# Reshaping a minibinder against a MarR-family regulator

The starting design was an 84-residue helical minibinder that laid its first and third helices against a MarR-family DNA-binding transcriptional regulator from Actinomycetes.

Target: MSRPEHPRHLLDREIHSPVRLSIMALLVTAEQVEFRRVRDTVEVSDSALSKHISTLESVGYVEVRKGNVDGRPRTWLSATPLGRSAYESHLAALDAIIGRP

Starting binder: SKKMSAEEALRSFERLQRRILRFLFEENGLLSEEEREELIDEIIKEAIGKGRKIIERIEDNDEVLYYVMYVGFASFQRIIAKAR

A model of the two together, with the target as the first chain:
């Protein structure tokens, strides 16, 4: 750990948000989760969640899959391998900054 | 009837964090419901305690919420790693 930079410089800005951290935690833990279930779990509006998902999708952390169930559109979310790795690295960086209990 | 304090905001975030932790433990499926609730209570108490120390120095509620959320998720990760 003799790197010249402080560990907090390793923090992923796309995950450094209470809502986006929570989204990544859900998607890394489950294989995939329906948009509505993520929305309800983190308690945000449709539009707010859509914006957060767009951000995470744009950096390659989340994959969006559209489907149809009984004629109704449904959207499924999952963490990509890159997103899982980024989330795990982010938590490790925070552990180094805040301390290990 | 009153403006929400940092302490009231932290309690509101406690409810949200507990909701998320229940989801995470249920998806993992390793522990009984009683064991899950006991661990969630411990995680929340630790996170709130640490969050209160940050409130005294920082007035940004988003930063306090982020810290509390981080503590909870890190603790969950450690618990699941030990259970496997």

On binder helix 1, Arg15 and Arg19 paired with target Glu43, and Phe23 rested on Leu26, Val33, Arg37 and Thr41. Helix 3 covered a largely nonpolar stretch including target Pro18, Leu21, Leu94 and Ile98. All structures and binding effects here were computed, not measured, and may be mistaken. Each mutant was compared with the template, the best design up to that point.

## 1. L65M/F76Y

Binder Leu65 touched target Pro18, and Phe76 touched Thr29. Replacing both gave a predicted loss. Met65 found no lasting partner, Tyr76 only grazed Thr29, and binder Tyr66 traded its hydrogen bond with His90 for one to the His16 backbone. Looser packing may have been the cost.

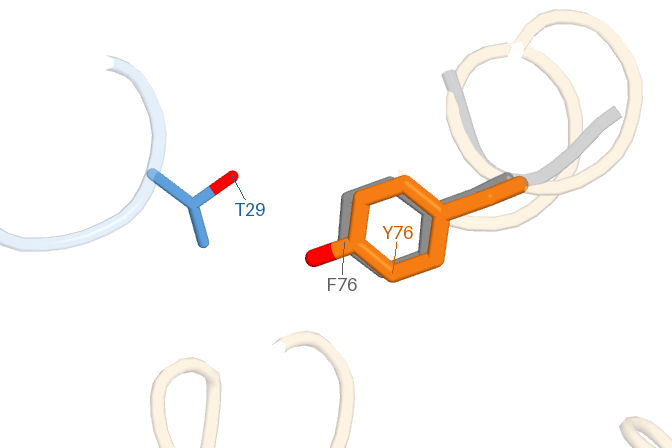
F76Y beside Thr29, with the old side chain gray, the new one orange and target residues blue. The close-ups each come from a single predicted structure, whose polar contacts are dashed; the description keeps to bonds found in a majority of the models.

## 2. M69D/F73R

Binder Met69 brushed target Leu21 and Ser22, while Phe73 lay on both and on Ala25. This mutant was far inferior by the score. It could not be placed reliably on the target, perhaps because burying charges against a mostly nonpolar patch is costly.

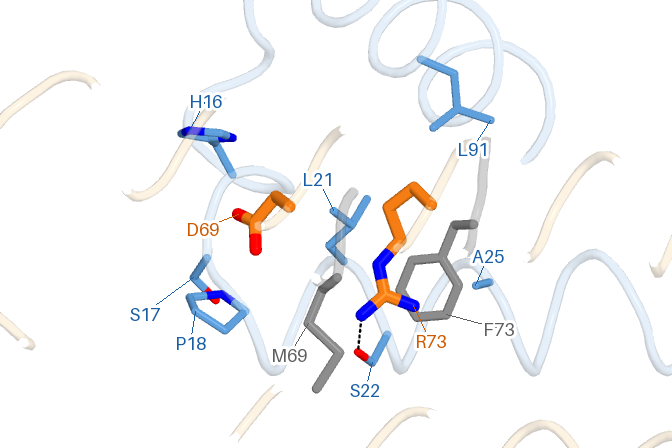
M69D/F73R near target Pro18, Leu21, Ser22 and Ala25.

## 3. D62E/E63D

Binder Asp62 and Glu63 made glancing contact with target Pro18 and His16, respectively. Swapping the acids left predicted binding about the same, and the template stayed. Glu62 still skimmed Pro18, while Asp63 formed a salt bridge with Arg8 that brought no evident benefit.

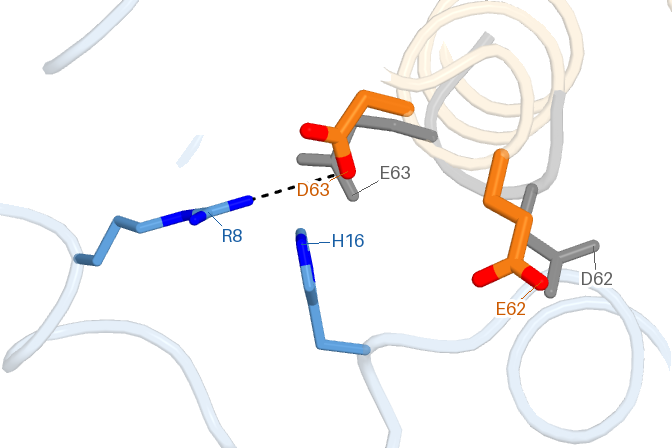
D62E/E63D with target Arg8 and His16.

## 4. E27K/L65I

Binder Glu27 touched target Ala30 and formed a salt bridge with Arg37; Leu65 sat on Pro18. The mutant was expected to be a much weaker binder. Lys27 kept Ala30 but could not pair with another positive group, and Ile65 slipped off Pro18. Either loss could have mattered.

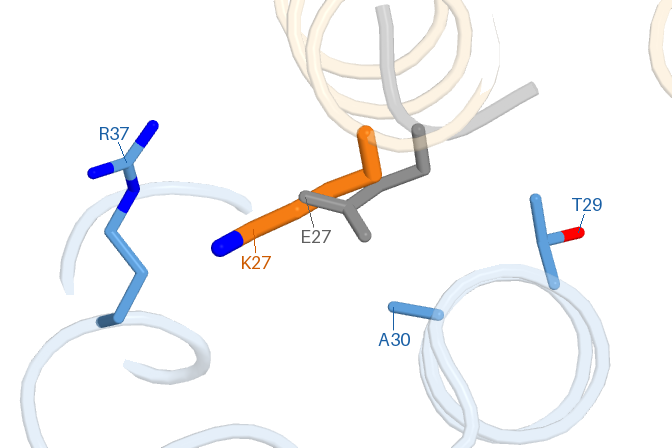
E27K with target Thr29, Ala30 and Arg37.

## 5. L65R/F76R

Arginines replaced the binder residues resting on target Pro18 and Thr29. A large predicted loss followed. No dependable bound arrangement emerged, plausibly because long, charged side chains were poor substitutes at these small hydrophobic contacts.

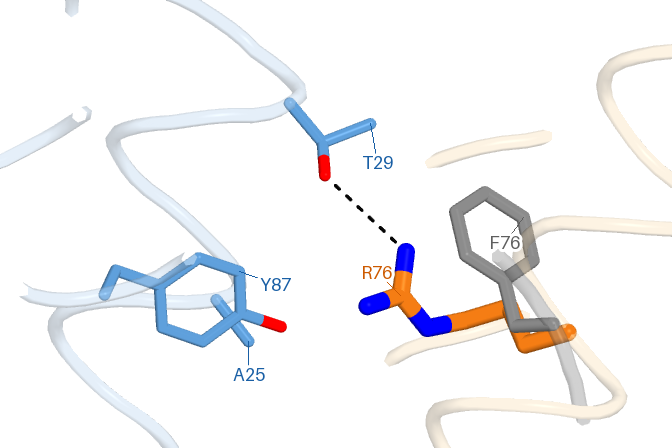
F76R with target Ala25, Thr29 and Tyr87.

## 6. Y67I/F73L

Binder Tyr67 leaned on target Ile98, and Phe73 spanned Leu21, Ser22 and Ala25. By the score, the aliphatic pair was inferior. Ile67 added Leu94, but Leu73 gave up Ser22 and binder Leu65 left Pro18. With other contacts gained nearby, the cause was unclear.

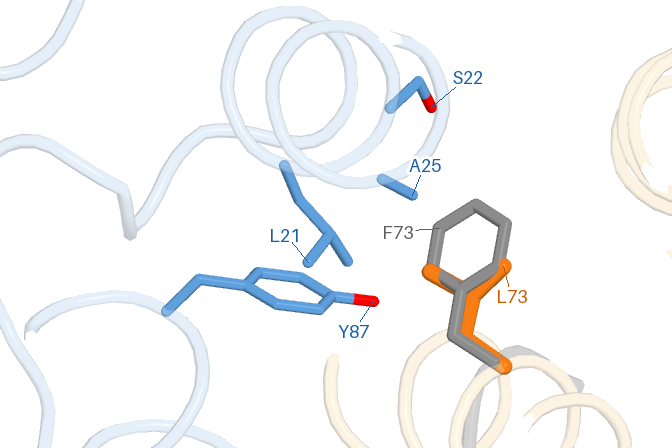
F73L with target Leu21, Ser22, Ala25 and Tyr87.

## 7. L24V/F76Y

Binder Leu24 touched target Leu26 and Thr29, sharing the latter with Phe76. The predicted loss was large. Val24 reached only Thr29, and Tyr76 held nothing steadily. Packing around Thr29 may have suffered, although binder Ile20 gained Ser22 and Leu26.

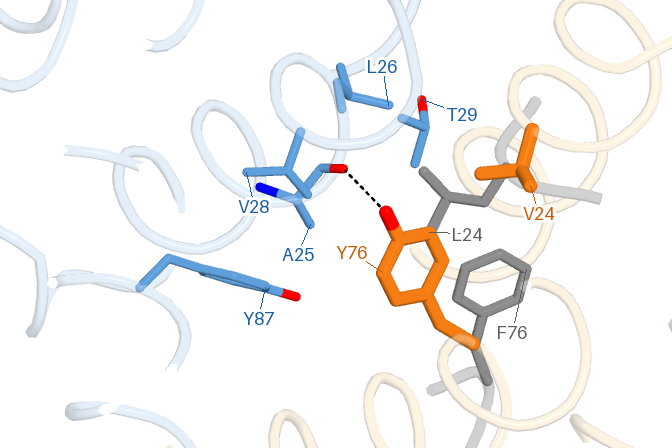
L24V/F76Y around target Ala25, Leu26 and Thr29.

## 8. F23E/F73I

Binder Phe23 nestled among target Leu26, Val33, Arg37 and Thr41, while Phe73 covered Leu21, Ser22 and Ala25. This mutant was expected to bind far more weakly. Glu23 gained a salt bridge to Arg37 but lost Val33, and Ile73 lost Ser22. The new ion pair probably could not repay the removal of a broad hydrophobic ring.

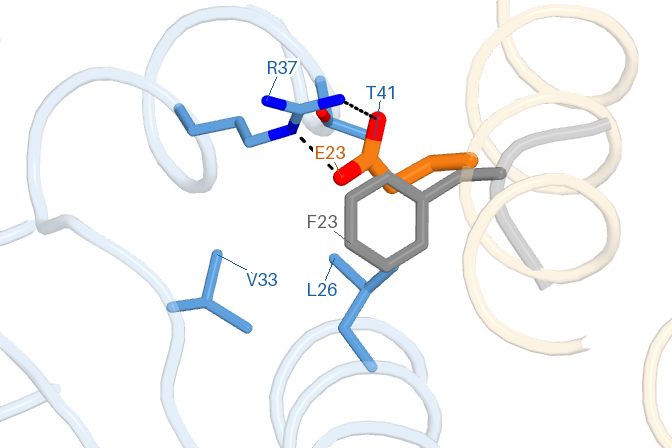
F23E among target Leu26, Val33, Arg37 and Thr41.

## 9. E27R/F73M

These mutations replaced the binder's acidic partner for target Arg37 and its ring over Leu21, Ser22 and Ala25. The result was far inferior by the score. With no trustworthy model of the complex, charge reversal and altered packing could not be told apart as causes.

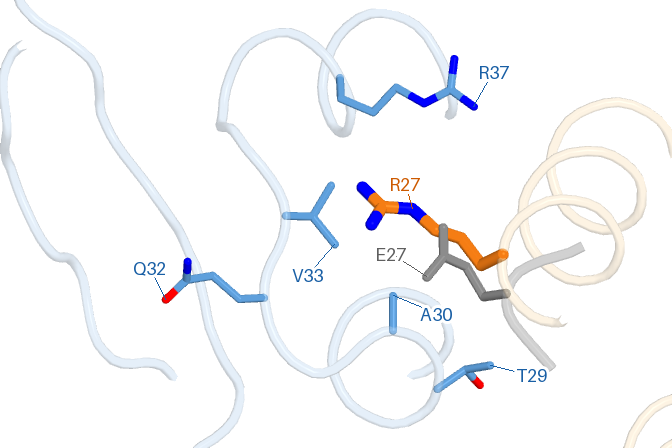
E27R near target Ala30, Val33 and Arg37.

## 10. Y66I

Binder Tyr66 contacted target His16, Ser17, Pro18, Leu21 and Leu94, and hydrogen-bonded to His90. This single mutation gave a predicted gain and became the template. Ile66 relinquished Leu21 and His90 but kept the rest, while binder Tyr67 gained Leu94. A compact hydrophobe apparently fitted better, even without the hydrogen bond.

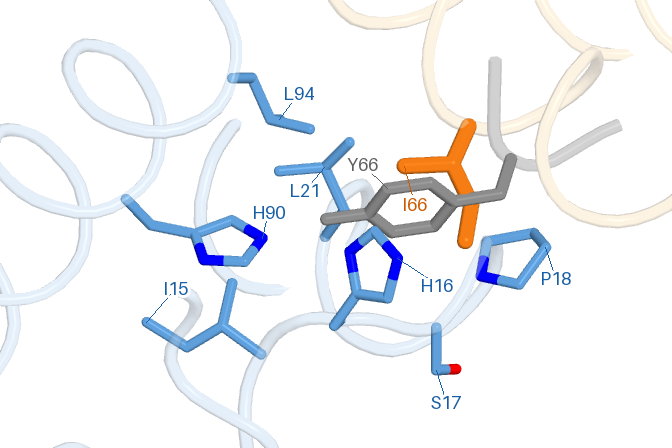
Y66I amid target His16, Pro18, Leu21, His90 and Leu94.

## 11. I58F/Y70F

Binder Ile58, in a loop, had no stable target contact. Tyr70 lay on target Leu91, Leu94, Asp95 and Ile98, hydrogen-bonding to Asp95. The mutant was expected to be a stronger binder, so both mutations were carried forward. Phe58 reached Ile98, Phe70 kept the leucines and Asp95 without the bond, and binder Arg57 bonded to the Arg100 backbone. Wider nonpolar coverage may have helped, though neither mutation was tested alone.

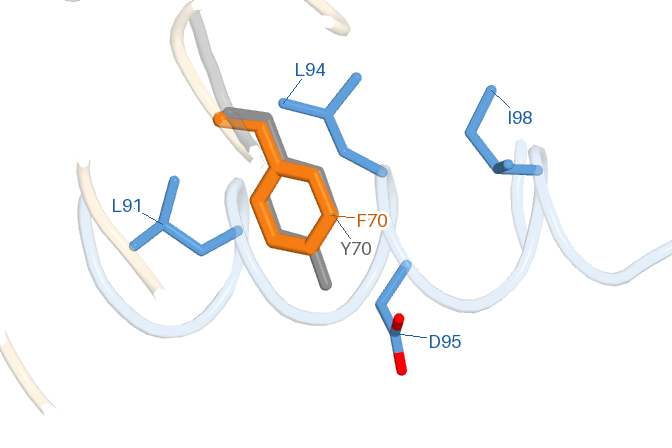
Y70F against target Leu91, Leu94, Asp95 and Ile98.

## 12. L24F/E27R

Binder Leu24 lay on target Leu26 and Thr29, and Glu27 paired with Arg37. The score showed no real change, and neither mutation was kept. Phe24 added Ala25, while Arg27 touched Thr29 and Ala30 but brought positive charge close to Arg37. Extra packing may have offset the repulsion, so the salt bridge was evidently not indispensable.

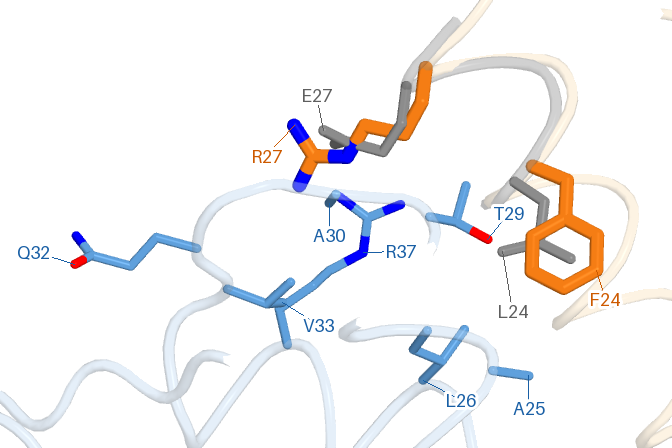
L24F/E27R with target Ala25, Leu26, Thr29, Ala30 and Arg37.

## 13. I54V

Ile54, on binder helix 2, had no persistent contact with the target. Shortening it produced a predicted loss. Val54 made no contact either, so the interface offered no explanation.

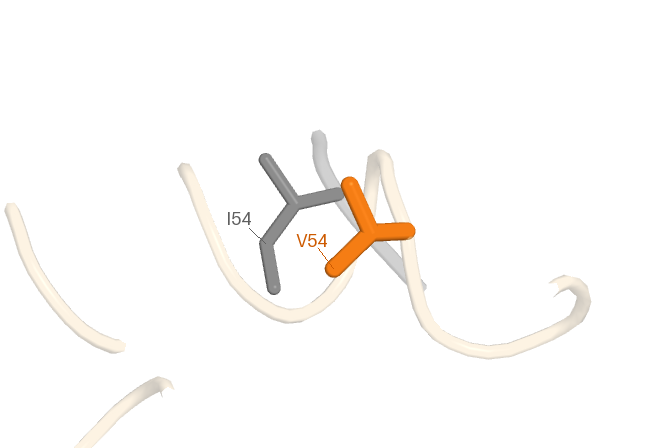
I54V, with no target residue close enough to be drawn.

## 14. L24M/F73I

Binder Leu24 touched target Leu26 and Thr29; Phe73 covered Leu21, Ser22 and Ala25. The mutant was superior by the score and became the template. Met24 kept only Thr29, Ile73 kept only Ala25, and Phe76 left Thr29. Elsewhere, binder Arg19 bonded to the Thr41 backbone, Ile20 reached Ser22 and Glu63 paired with Arg8, suggesting that the binder had resettled. F73I had also appeared in mutant 8, so that loss more likely reflected F23E or the earlier template.

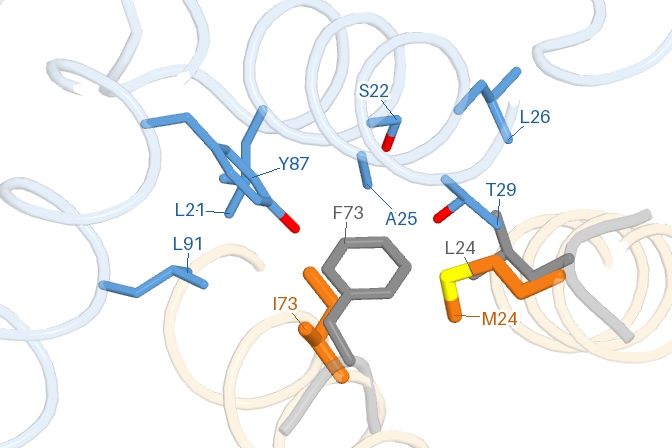
L24M/F73I along target Leu21, Ser22, Ala25, Leu26 and Thr29.

## 15. I20V/K50R

Binder Ile20 touched target Ser22 and Leu26, whereas Lys50 on helix 2 had no regular partner. A predicted gain made this pair the new template. Val20 retained Leu26, and Arg50 reached Pro101. Binder Val71 also met Pro101, Phe70 met Arg100, and Phe13 met Pro18. A better hold on the target's C-terminal tail may have outweighed the lost hydrogen bonds to the Thr41 and Ile97 backbones.

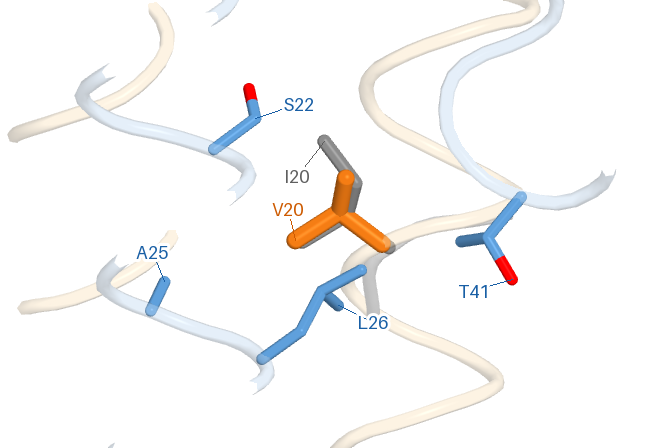
I20V with target Ser22, Ala25, Leu26 and Thr41.

## 16. I54V/K82A

Neither binder Ile54 nor Lys82, on helix 3, held the target steadily. Predicted binding was essentially unchanged, and the template stood. Both replacements stayed off the interface, though binder Phe70 picked up Ile98. The contacts did not reveal why I54V was tolerated here but not in mutant 13.

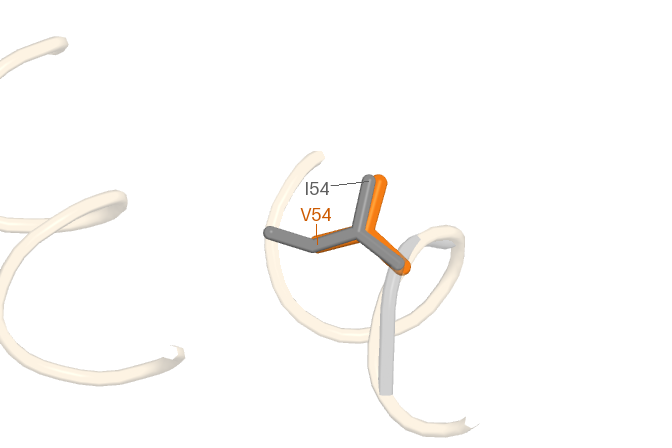
I54V, shown without target residues because none lies near enough.

## What this target wants

The best design was mutant 15, carrying I20V/L24M/K50R/I58F/Y66I/Y70F/F73I. It was expected to be a far stronger binder than the start, and its interface was modelled with confidence.

Final binder: SKKMSAEEALRSFERLQRRVLRFMFEENGLLSEEEREELIDEIIKEAIGRGRKIIERFEDNDEVLIYVMFVGIASFQRIIAKAR

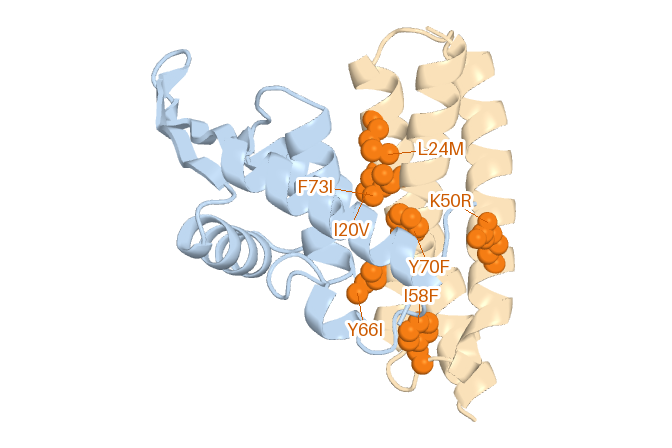
The final complex, with the target pale blue, the binder pale orange and the changed side chains as orange spheres.

The predictions favored a hydrophobic face on binder helix 3: Leu65 on target Pro18, compact Ile66 between His16 and Leu94, Tyr67 on Ile98, Phe70 on Leu91 and Leu94, and Met69 and Ile73 around Leu21. Only Y66I earned its gain alone; Phe58, Arg50 and the other retained mutations arrived in pairs.

On helix 1, they favored aromatic Phe23 against target Leu26 and Val33, flanked by nonpolar Val20 and Met24. Complementary charges bordered this core: binder Arg15 and Arg19 faced Glu43, Glu26 and Glu27 faced Arg37, and Glu63 on helix 3 faced Arg8.

The main thing to avoid was charge on the packing face, since every mutant placing it at binder position 23, 65, 69, 73 or 76 suffered a large predicted loss, albeit always with two mutations at once. Replacing Leu65 or Phe76 never paid, and a positive residue at 27 was at best tolerated. Overall, the predictions favored well-fitted nonpolar side chains over extra hydrogen bonds or salt bridges.